# Side-chain replacements in a minibinder against a Lachnospiraceae integrase

The target was a site-specific integrase from Lachnospiraceae, possibly a single domain of it: MNEKNSYWYQLKDGFIDFLREKGYGKSSYTHYRGQIDFLIRYANALGYTEYSPEIGQAFLESEARLREWNPKVLSFKATVIRHLDEYINGRNYTFARLRIFYQCPECFESELDAFLQTLRDEGYKEITIRQYRTQLVKMLRCFSENGIASWKDVNAGCVQQAFGESANRAIFATYARKFFAYLVGRELQPPIIQAYSLRYVIQRGCHPSTHMKK

The starting design was a 94-residue minibinder: MSELEKLLSEEVVKESVSAFESKYDEFFGGGEIDDIDELIDHSADILFDYYKFNYGVDVPKSKLKKMLTDYYDNEFYSNDPVKAFRKAFEKELI

A model of the two together, with the target as the first chain:
């Protein structure tokens, strides 16, 4: 019980309890525990008997060099080590996020906000709603940059342009189709942007095709 | 189910993975999201809308969450996310 393994067990269990007290769910602390298990194996292989932030940084450098993890995995490992260091130092984890807030053109803002509320009513997570807002505001700003200042002037051409400028066209097409379907239900009748018309235009741009081979 | 099997074509699976993982780097490392349960829920929201509005297929979010839990639990650390996604999809949705 009071062995070298007892220290690592107590560290791991204490850290997981710390995460649970912060409101993390089962999938999160399962994955955090898995990363702590990797760390403990690393530390034991090198003869360390206690954790320190320097060991945490050495572990991250080793993982980055030796395993060729994709960036998402390396970012998660770094996040785990940051939280472990905060736990060890007795600090409260402060989840502070610096988020870019894109300003919606005023002429579209009321309808956008009402749409986003329907996502909340449907039980979408806040991070999903934020992503919806970001993508849709980028589209609406593209409209505004092209002189579109009301729903009546929105046409397939301006939607096609925003689609072509999108970094992720599948997400854009999905979000735009859902948003315009909502707008049709509100009787905001853009002459060319009914849910059916938008689906046809965007679907041609996003449609998978066996002919579109690599 | 023919409709669900159509979602397993190589191109659709690649696009499915790309759709929900395109923001993954923004979720970790930068202080954005560090909660895997929230990531699963977000991925399910994306895939539900993606299948519905691009292919007209309604896949219940509860089933998508189970599939995505398997995906992240078994293949989170995989270098072949397309294969991992197909395996999880076939297990939970087929």
């Amino acid at each position: 019980m009071n062995e070298k393994n007892s220290y690592w067990y107590q560290l791991k269990d204490g850290f997981i309890d710390f995460l649970r007290e912060k409101g993390y769910g089962k999938s999160s602390y399962t994955h955090y525990r898995g990363q702590i298990d990797f760390l403990i194996r690393y530390a034991n292989a090198l003869g360390y008997t206690e954790y320190s932030p320097e060991i945490g940084q050495a572990f991250l450098e080793s993982e980055a060099r030796l395993r060729e993890w994709n960036p998402k995995v390396l970012s998660f490992k770094a996040t785990v080590i940051r939280h472990l260091d905060e736990y060890i130092n007795g600090r409260n984890y402060t989840f502070a996020r610096l988020r870019i807030f894109y300003q919606c053109p005023e002429c579209f803002e009321s309808e956008l906000d009402a749409f986003l509320q329907t996502l909340r009513d449907e039980g979408y997570k806040e991070i999903t709603i934020r992503q919806y807002r970001t993508q849709l505001v980028k589209m609406l700003r593209c409209f505004s940059e092209n002189g579109i200042a009301s729903w009546k002037d929105v046409n397939a051409g301006c939607v096609q342009q925003a689609f072509g400028e999108s970094a992720n066209r599948a997400i854009f097409a999905t979000y735009a189709r859902k948003f315009f379907a909502y707008l049709v239900g509100r009787e905001l009748q853009p002459p060319i942007i009914q849910a059916y018309s938008l689906r046809y235009v965007i679907q041609r741009g996003c449609h998978p095709s066996t002919h579109m081979k690599k | 189910m023919s409709e669900l099997e159509k979602l397993l074509s190589e191109e659709v699976v690649k696009e499915s993975v790309s759709a929900f993982e395109s923001k993954y780097d923004e979720f970790f490392g930068g202080g954005e999201i560090d909660d895997i349960d929230e990531l699963i829920d977000h991925s399910a929201d994306i895939l539900f809308d993606y299948y519905k509005f691009n292919y007209g297929v309604d896949v219940p979010k509860s089933k998508l969450k189970k599939m995505l839990t398997d995906y992240y639990d078994n293949e989170f650390y995989s270098n072949d996310p397309v294969k991992a996604f197909r395996k999880a999809f076939e297990k939970e949705l087929i």

The site was largely helical and rich in basic residues. The binder's acidic loop and the start of helix 3 met target Tyr24, Ser28 and His31, and the rest of that helix ran past target Lys125, Thr128 and Lys178. Binder helix 2 lay against target Lys72 and Ser75.

All structures and binding outcomes here were computed, not measured. Each mutant was made from the parent, meaning the best design up to that point.

## E32D, I33K and D35E

Predicted binding after E32D, I33K and D35E was far worse than the parent's. In the parent's loop, Glu32 formed a salt bridge with target Arg130, Ile33 rested on target Ile127, and Asp35 hydrogen-bonded to target Ser28. The mutant could not be placed reliably and was dropped. Altered carboxylate reach or a charge at a hydrophobic contact may have been responsible.

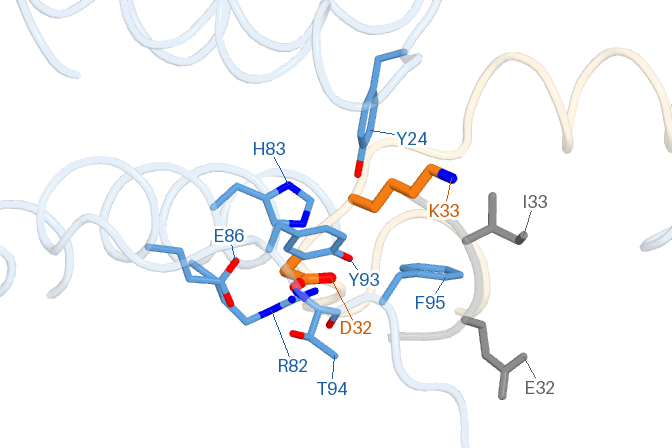
E32D and I33K are laid onto the parent's pose near target Arg82, His83 and Phe95, with old side chains gray, new ones orange and target residues blue. Dashes in these pictures mark polar contacts in a single prediction; only those that persist from model to model count as bonds in the text.

## E15A

Within the binder, E15A did not appreciably alter predicted affinity and was not kept. Glu15, in helix 2, only grazed target Ala170 and Cys206, and alanine only grazed target Asn168, so the carboxylate probably contributed little.

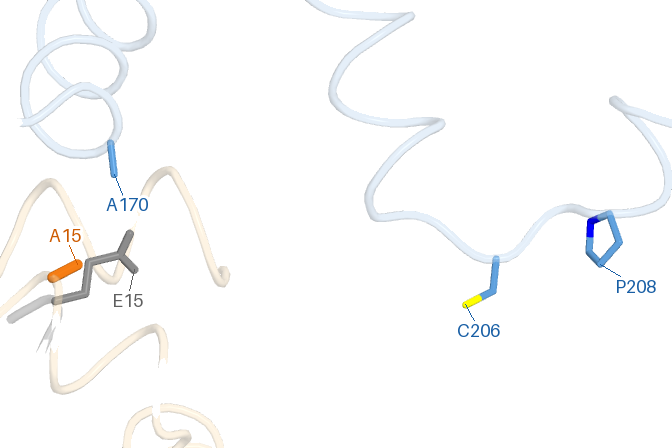
E15A is shown with target Ala170, Cys206 and Pro208.

## Y24F

With Y24F, predicted binding went down, and the parent stayed. Either ring at this helix 2 position lay against target Lys72. Removing the hydroxyl rearranged nearby packing, parting binder Phe28 from target Ser75, but the contacts gave no clear cause.

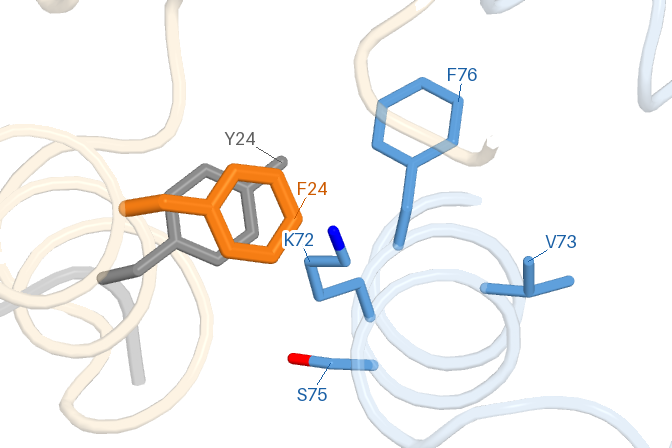
Y24F is shown with target Lys72, Val73, Ser75 and Phe76.

## E15M, I36T and Y72G

Under E15M, I36T and Y72G, modelled binding suffered badly, and the set was discarded. Ile36, in helix 3, had nestled among target Ser27, Ser28, His31 and Phe76. The smaller, polar threonine held no stable contact, nor did Gly72 in helix 4, and the binder shifted, although Met15 packed against target Ala170. Lost hydrophobic packing and a glycine-loosened helix were both plausible causes.

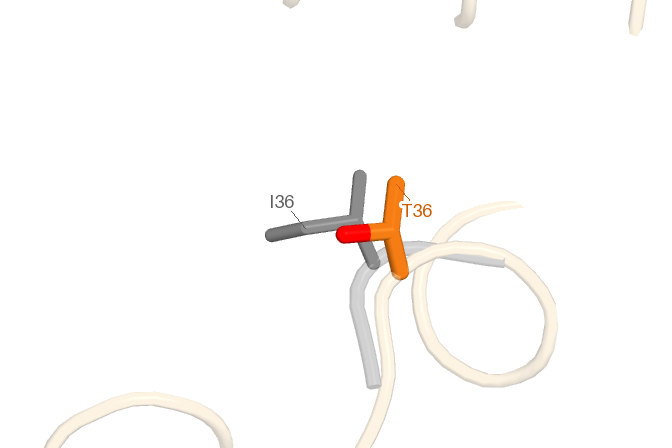
I36T is shown with the parent laid onto the new pose and no target residue near enough to draw.

## K23M, S43N and F89L

Making K23M, S43N and F89L was predicted to compromise binding, so none was kept. In helix 2, Lys23 had lain against polar target Gln131, whereas methionine met hydrophobic target Ile171. Binder positions 43 and 89 had no lasting target contact, so any effect of theirs was probably through the fold.

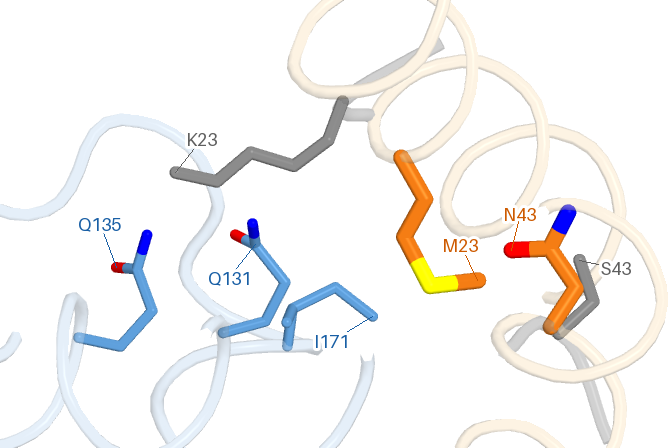
K23M and S43N are shown with target Gln131, Gln135 and Ile171.

## E32R and F48I

Computed binding after E32R and F48I fell far below the parent's, and the pair was rejected. No dependable pose emerged. Phe48, in helix 3, had only brushed target Tyr124, while Glu32 had paired with target Arg130. Repulsion between arginines was the likelier explanation, though it was not tested alone.

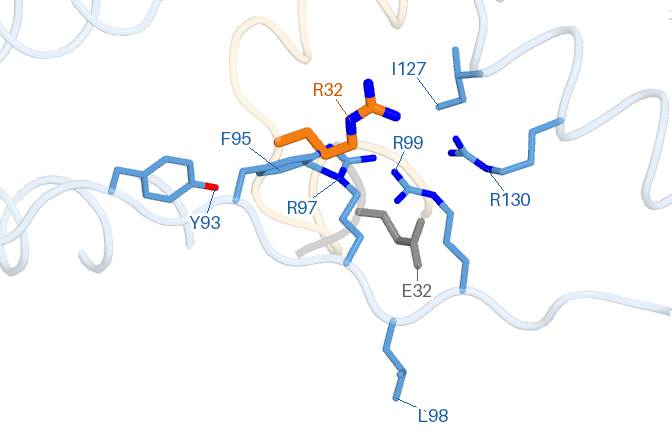
E32R is laid onto the parent's pose near target Arg97, Arg99 and Arg130.

## G30N and D45E

Together, G30N and D45E increased predicted affinity, and this mutant became the parent. In helix 3, Glu45 kept aspartate's hydrogen bonds to target Thr128 and the Lys125 backbone, and added packing against that lysine, perhaps through its extra methylene. Asn30, in helix 2, merely skimmed target Ala96. Elsewhere, binder Ile46 gained contact with target Tyr175, while binder Glu32 lost its salt bridge to target Arg130, which was evidently not indispensable.

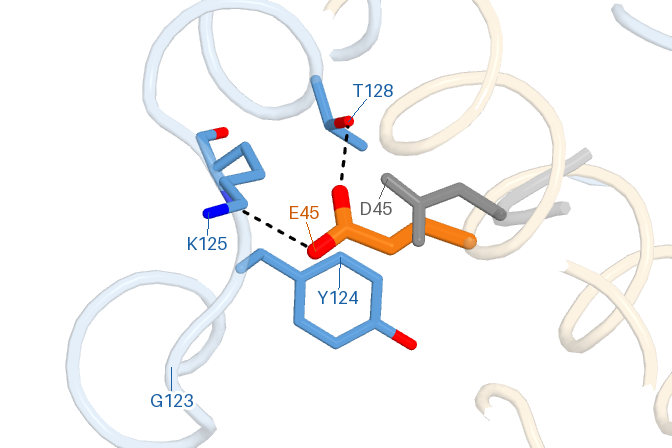
D45E is shown with target Gly123, Tyr124, Lys125 and Thr128.

## D34Q, F48L and D73A

With D34Q, F48L and D73A, predicted binding dropped steeply, and the parent stood. Loop residue Asp34 had contacted target Tyr24 and Phe95, Asp73 in helix 4 had hydrogen-bonded to target His31, and Phe48 was peripheral. Removing two acids facing a basic site may have hurt, but there was no trustworthy pose to check.

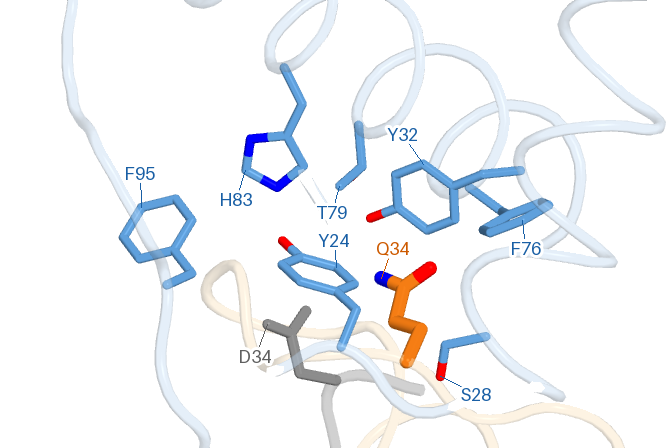
D34Q is shown with target Tyr24, Tyr32, His83 and Phe95.

## E38D and E45R

As for E38D and E45R, modelled binding suffered greatly, and neither helix 3 replacement was kept. Asp38 gained a salt bridge to target Lys125, but Arg45 lost the hydrogen bonds to target Lys125 and Thr128, retaining only packing against Tyr124. Arginine's side chain cannot accept hydrogen bonds as aspartate and glutamate do, which probably mattered.

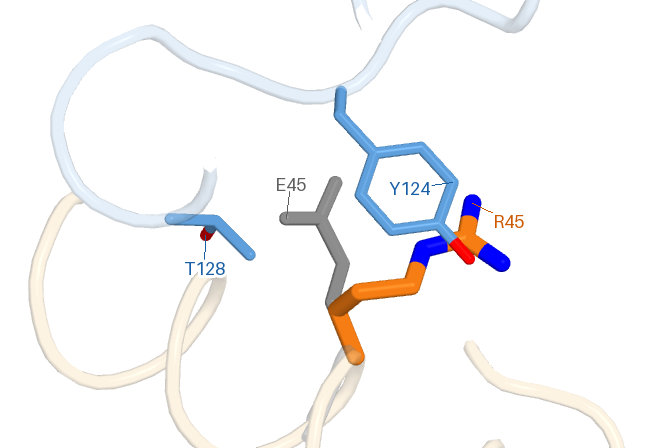
E45R is shown near target Tyr124 and Thr128, with the parent laid onto the new pose.

## D58E

Making D58E was expected to leave binding essentially untouched, and the parent stayed. Neither acid at this loop position engaged the target steadily.

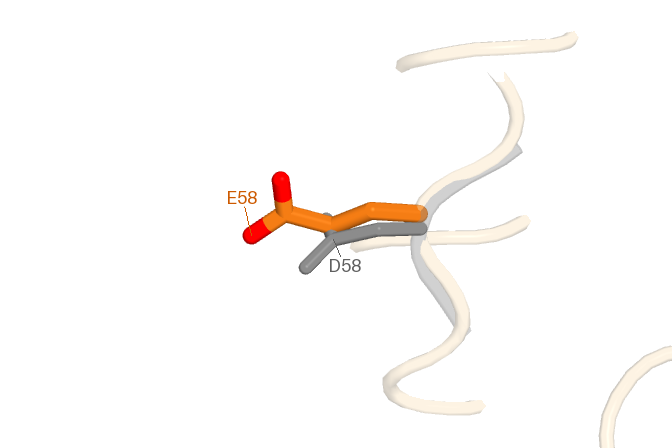
D58E is shown with no target residue close enough to draw.

## K23Q, H42N and E45D

Predicted binding after K23Q, H42N and E45D was much worse than the parent's, and the set was dropped. The mutant had no convincing pose. Lys23 had hydrogen-bonded to target Gln131, and His42, in helix 3, had fitted against target Ile127, Thr128 and Gln131, hydrogen-bonding to the threonine. Because Asp45 had been tolerated earlier, suspicion fell more on losing the histidine ring or the lysine.

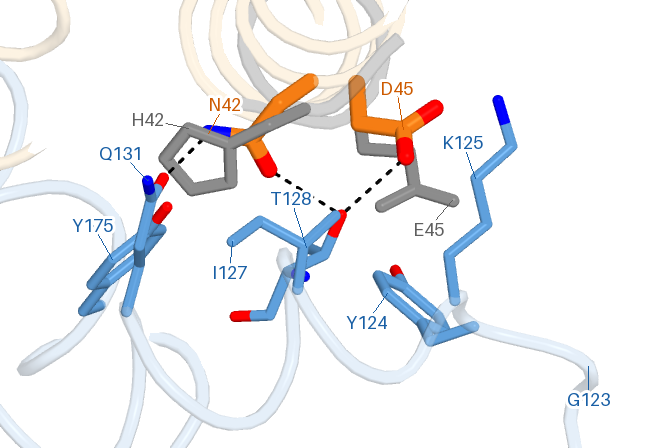
H42N and E45D are shown with target Lys125, Ile127, Thr128 and Gln131.

## D25S, G29S and Y50M

The combination of D25S, G29S and Y50M raised predicted affinity and became the parent. In helix 2, Asp25 had scarcely reached target Lys72 and Gly29 had lacked a steady partner. Now Ser25 packed against target Pro71 and Ser29 hydrogen-bonded to target Ser75, suggesting that small polar side chains suited this surface. Met50, in helix 3, stayed as marginal as the tyrosine had been. No replacement could be credited individually.

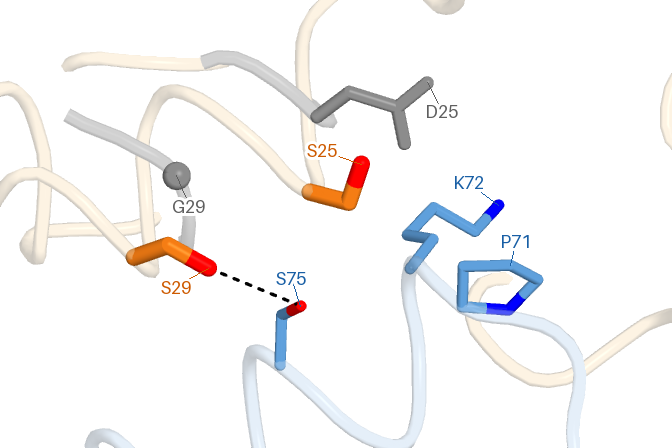
G29S and D25S are shown with target Pro71, Lys72 and Ser75.

## N30G and N79K

With N30G and N79K, computed binding stayed about level, and both asparagines were retained. Loop residue 79 lost its hydrogen bond to target Asn70, while position 30 only brushed target Arg97 either way. This hinted, without proving, that the earlier gain from G30N and D45E owed more to the glutamate.

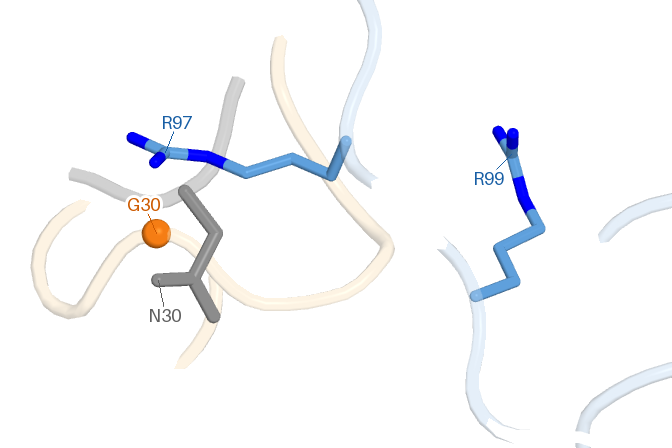
N30G is shown with target Arg97 and Arg99.

## Y24A

In the case of Y24A, predicted binding improved, and the mutant became the parent. Alanine still touched target Lys72, binder Ser25 and Phe28 now joined it there, and Ser25 gained a hydrogen bond to target Ser75. Removing the ring may have let helix 2 settle closer. Y24F, made in an earlier parent, had kept that bulk.

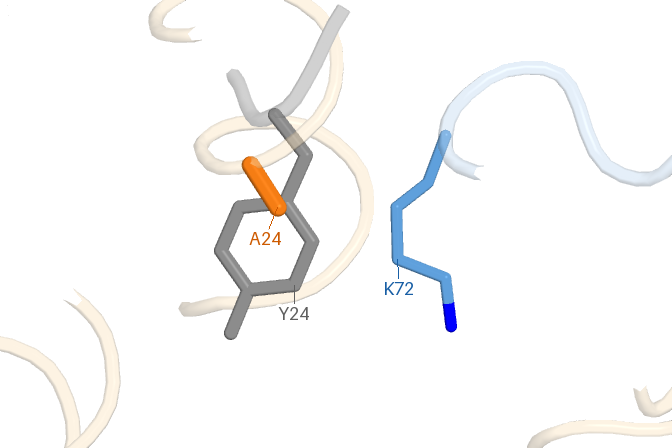
Y24A is shown with target Lys72.

## G31F

Making G31F was predicted to compromise binding, so the loop kept its glycine. Gly31 had lightly touched target Phe95, and the ring added only glancing contacts with target Leu98 and Arg99. Meanwhile, binder Phe27, Phe28 and Asn30 each lost some packing, perhaps because the loop needed glycine's flexibility.

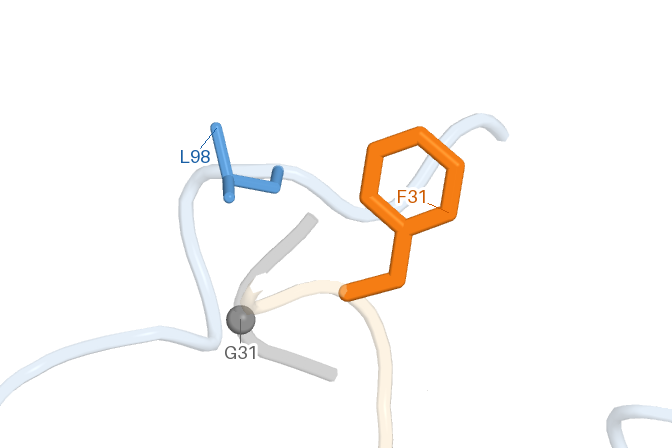
G31F is shown near target Leu98, with the parent laid onto the new pose.

## F28M

Modelled binding after F28M was worse than the parent's, and phenylalanine stayed. Methionine still lay against target Ser75 and Phe76, but lost the packing against target Lys72 and a backbone hydrogen bond to target Arg82. A broad, rigid ring probably filled this spot better than a flexible chain.

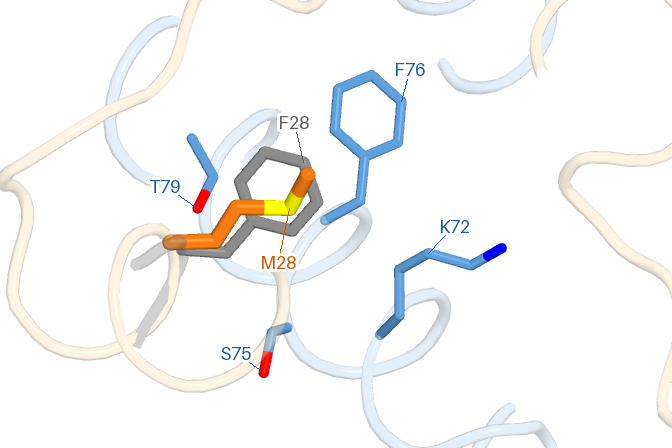
F28M is shown with target Lys72, Ser75, Phe76 and Thr79.

## The design carrying Y24A, D25S, G29S, G30N, D45E and Y50M

The Y24A mutant was the best overall, with a confidently modelled interface and far better predicted binding than the start: MSELEKLLSEEVVKESVSAFESKASEFFSNGEIDDIDELIDHSAEILFDMYKFNYGVDVPKSKLKKMLTDYYDNEFYSNDPVKAFRKAFEKELI

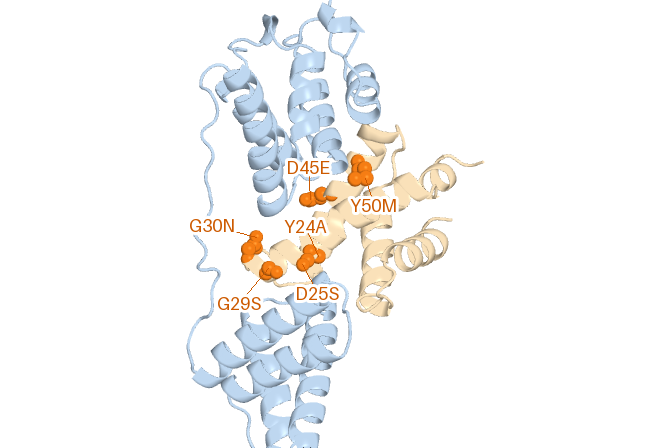
The whole final complex is shown with the target pale blue, the binder pale orange and side chains that differ from the start as orange spheres.

## What this target wanted from a binder

The predictions favored acidic side chains in the binder's loop and helix 3: Glu32 near target Arg99 and Arg130, Asp34 at target Tyr24 and His83, and Glu45 at target Lys125 and Thr128. Binder Asp37, Asp41 and Asp49 also made polar contacts but were never varied. Hydrophobic Ile36 and the His42 ring supplied packing, although the evidence for all the varied positions here came from combined replacements.

On helix 2, the predictions favored aromatic Phe28 with small neighbors, Ala24, Ser25 and Ser29, facing the target from Pro71 to Phe76. They disfavored phenylalanine at binder positions 24 and 31, methionine at 28, and combinations that removed Lys23 or put a positive charge at 32, 33 or 45.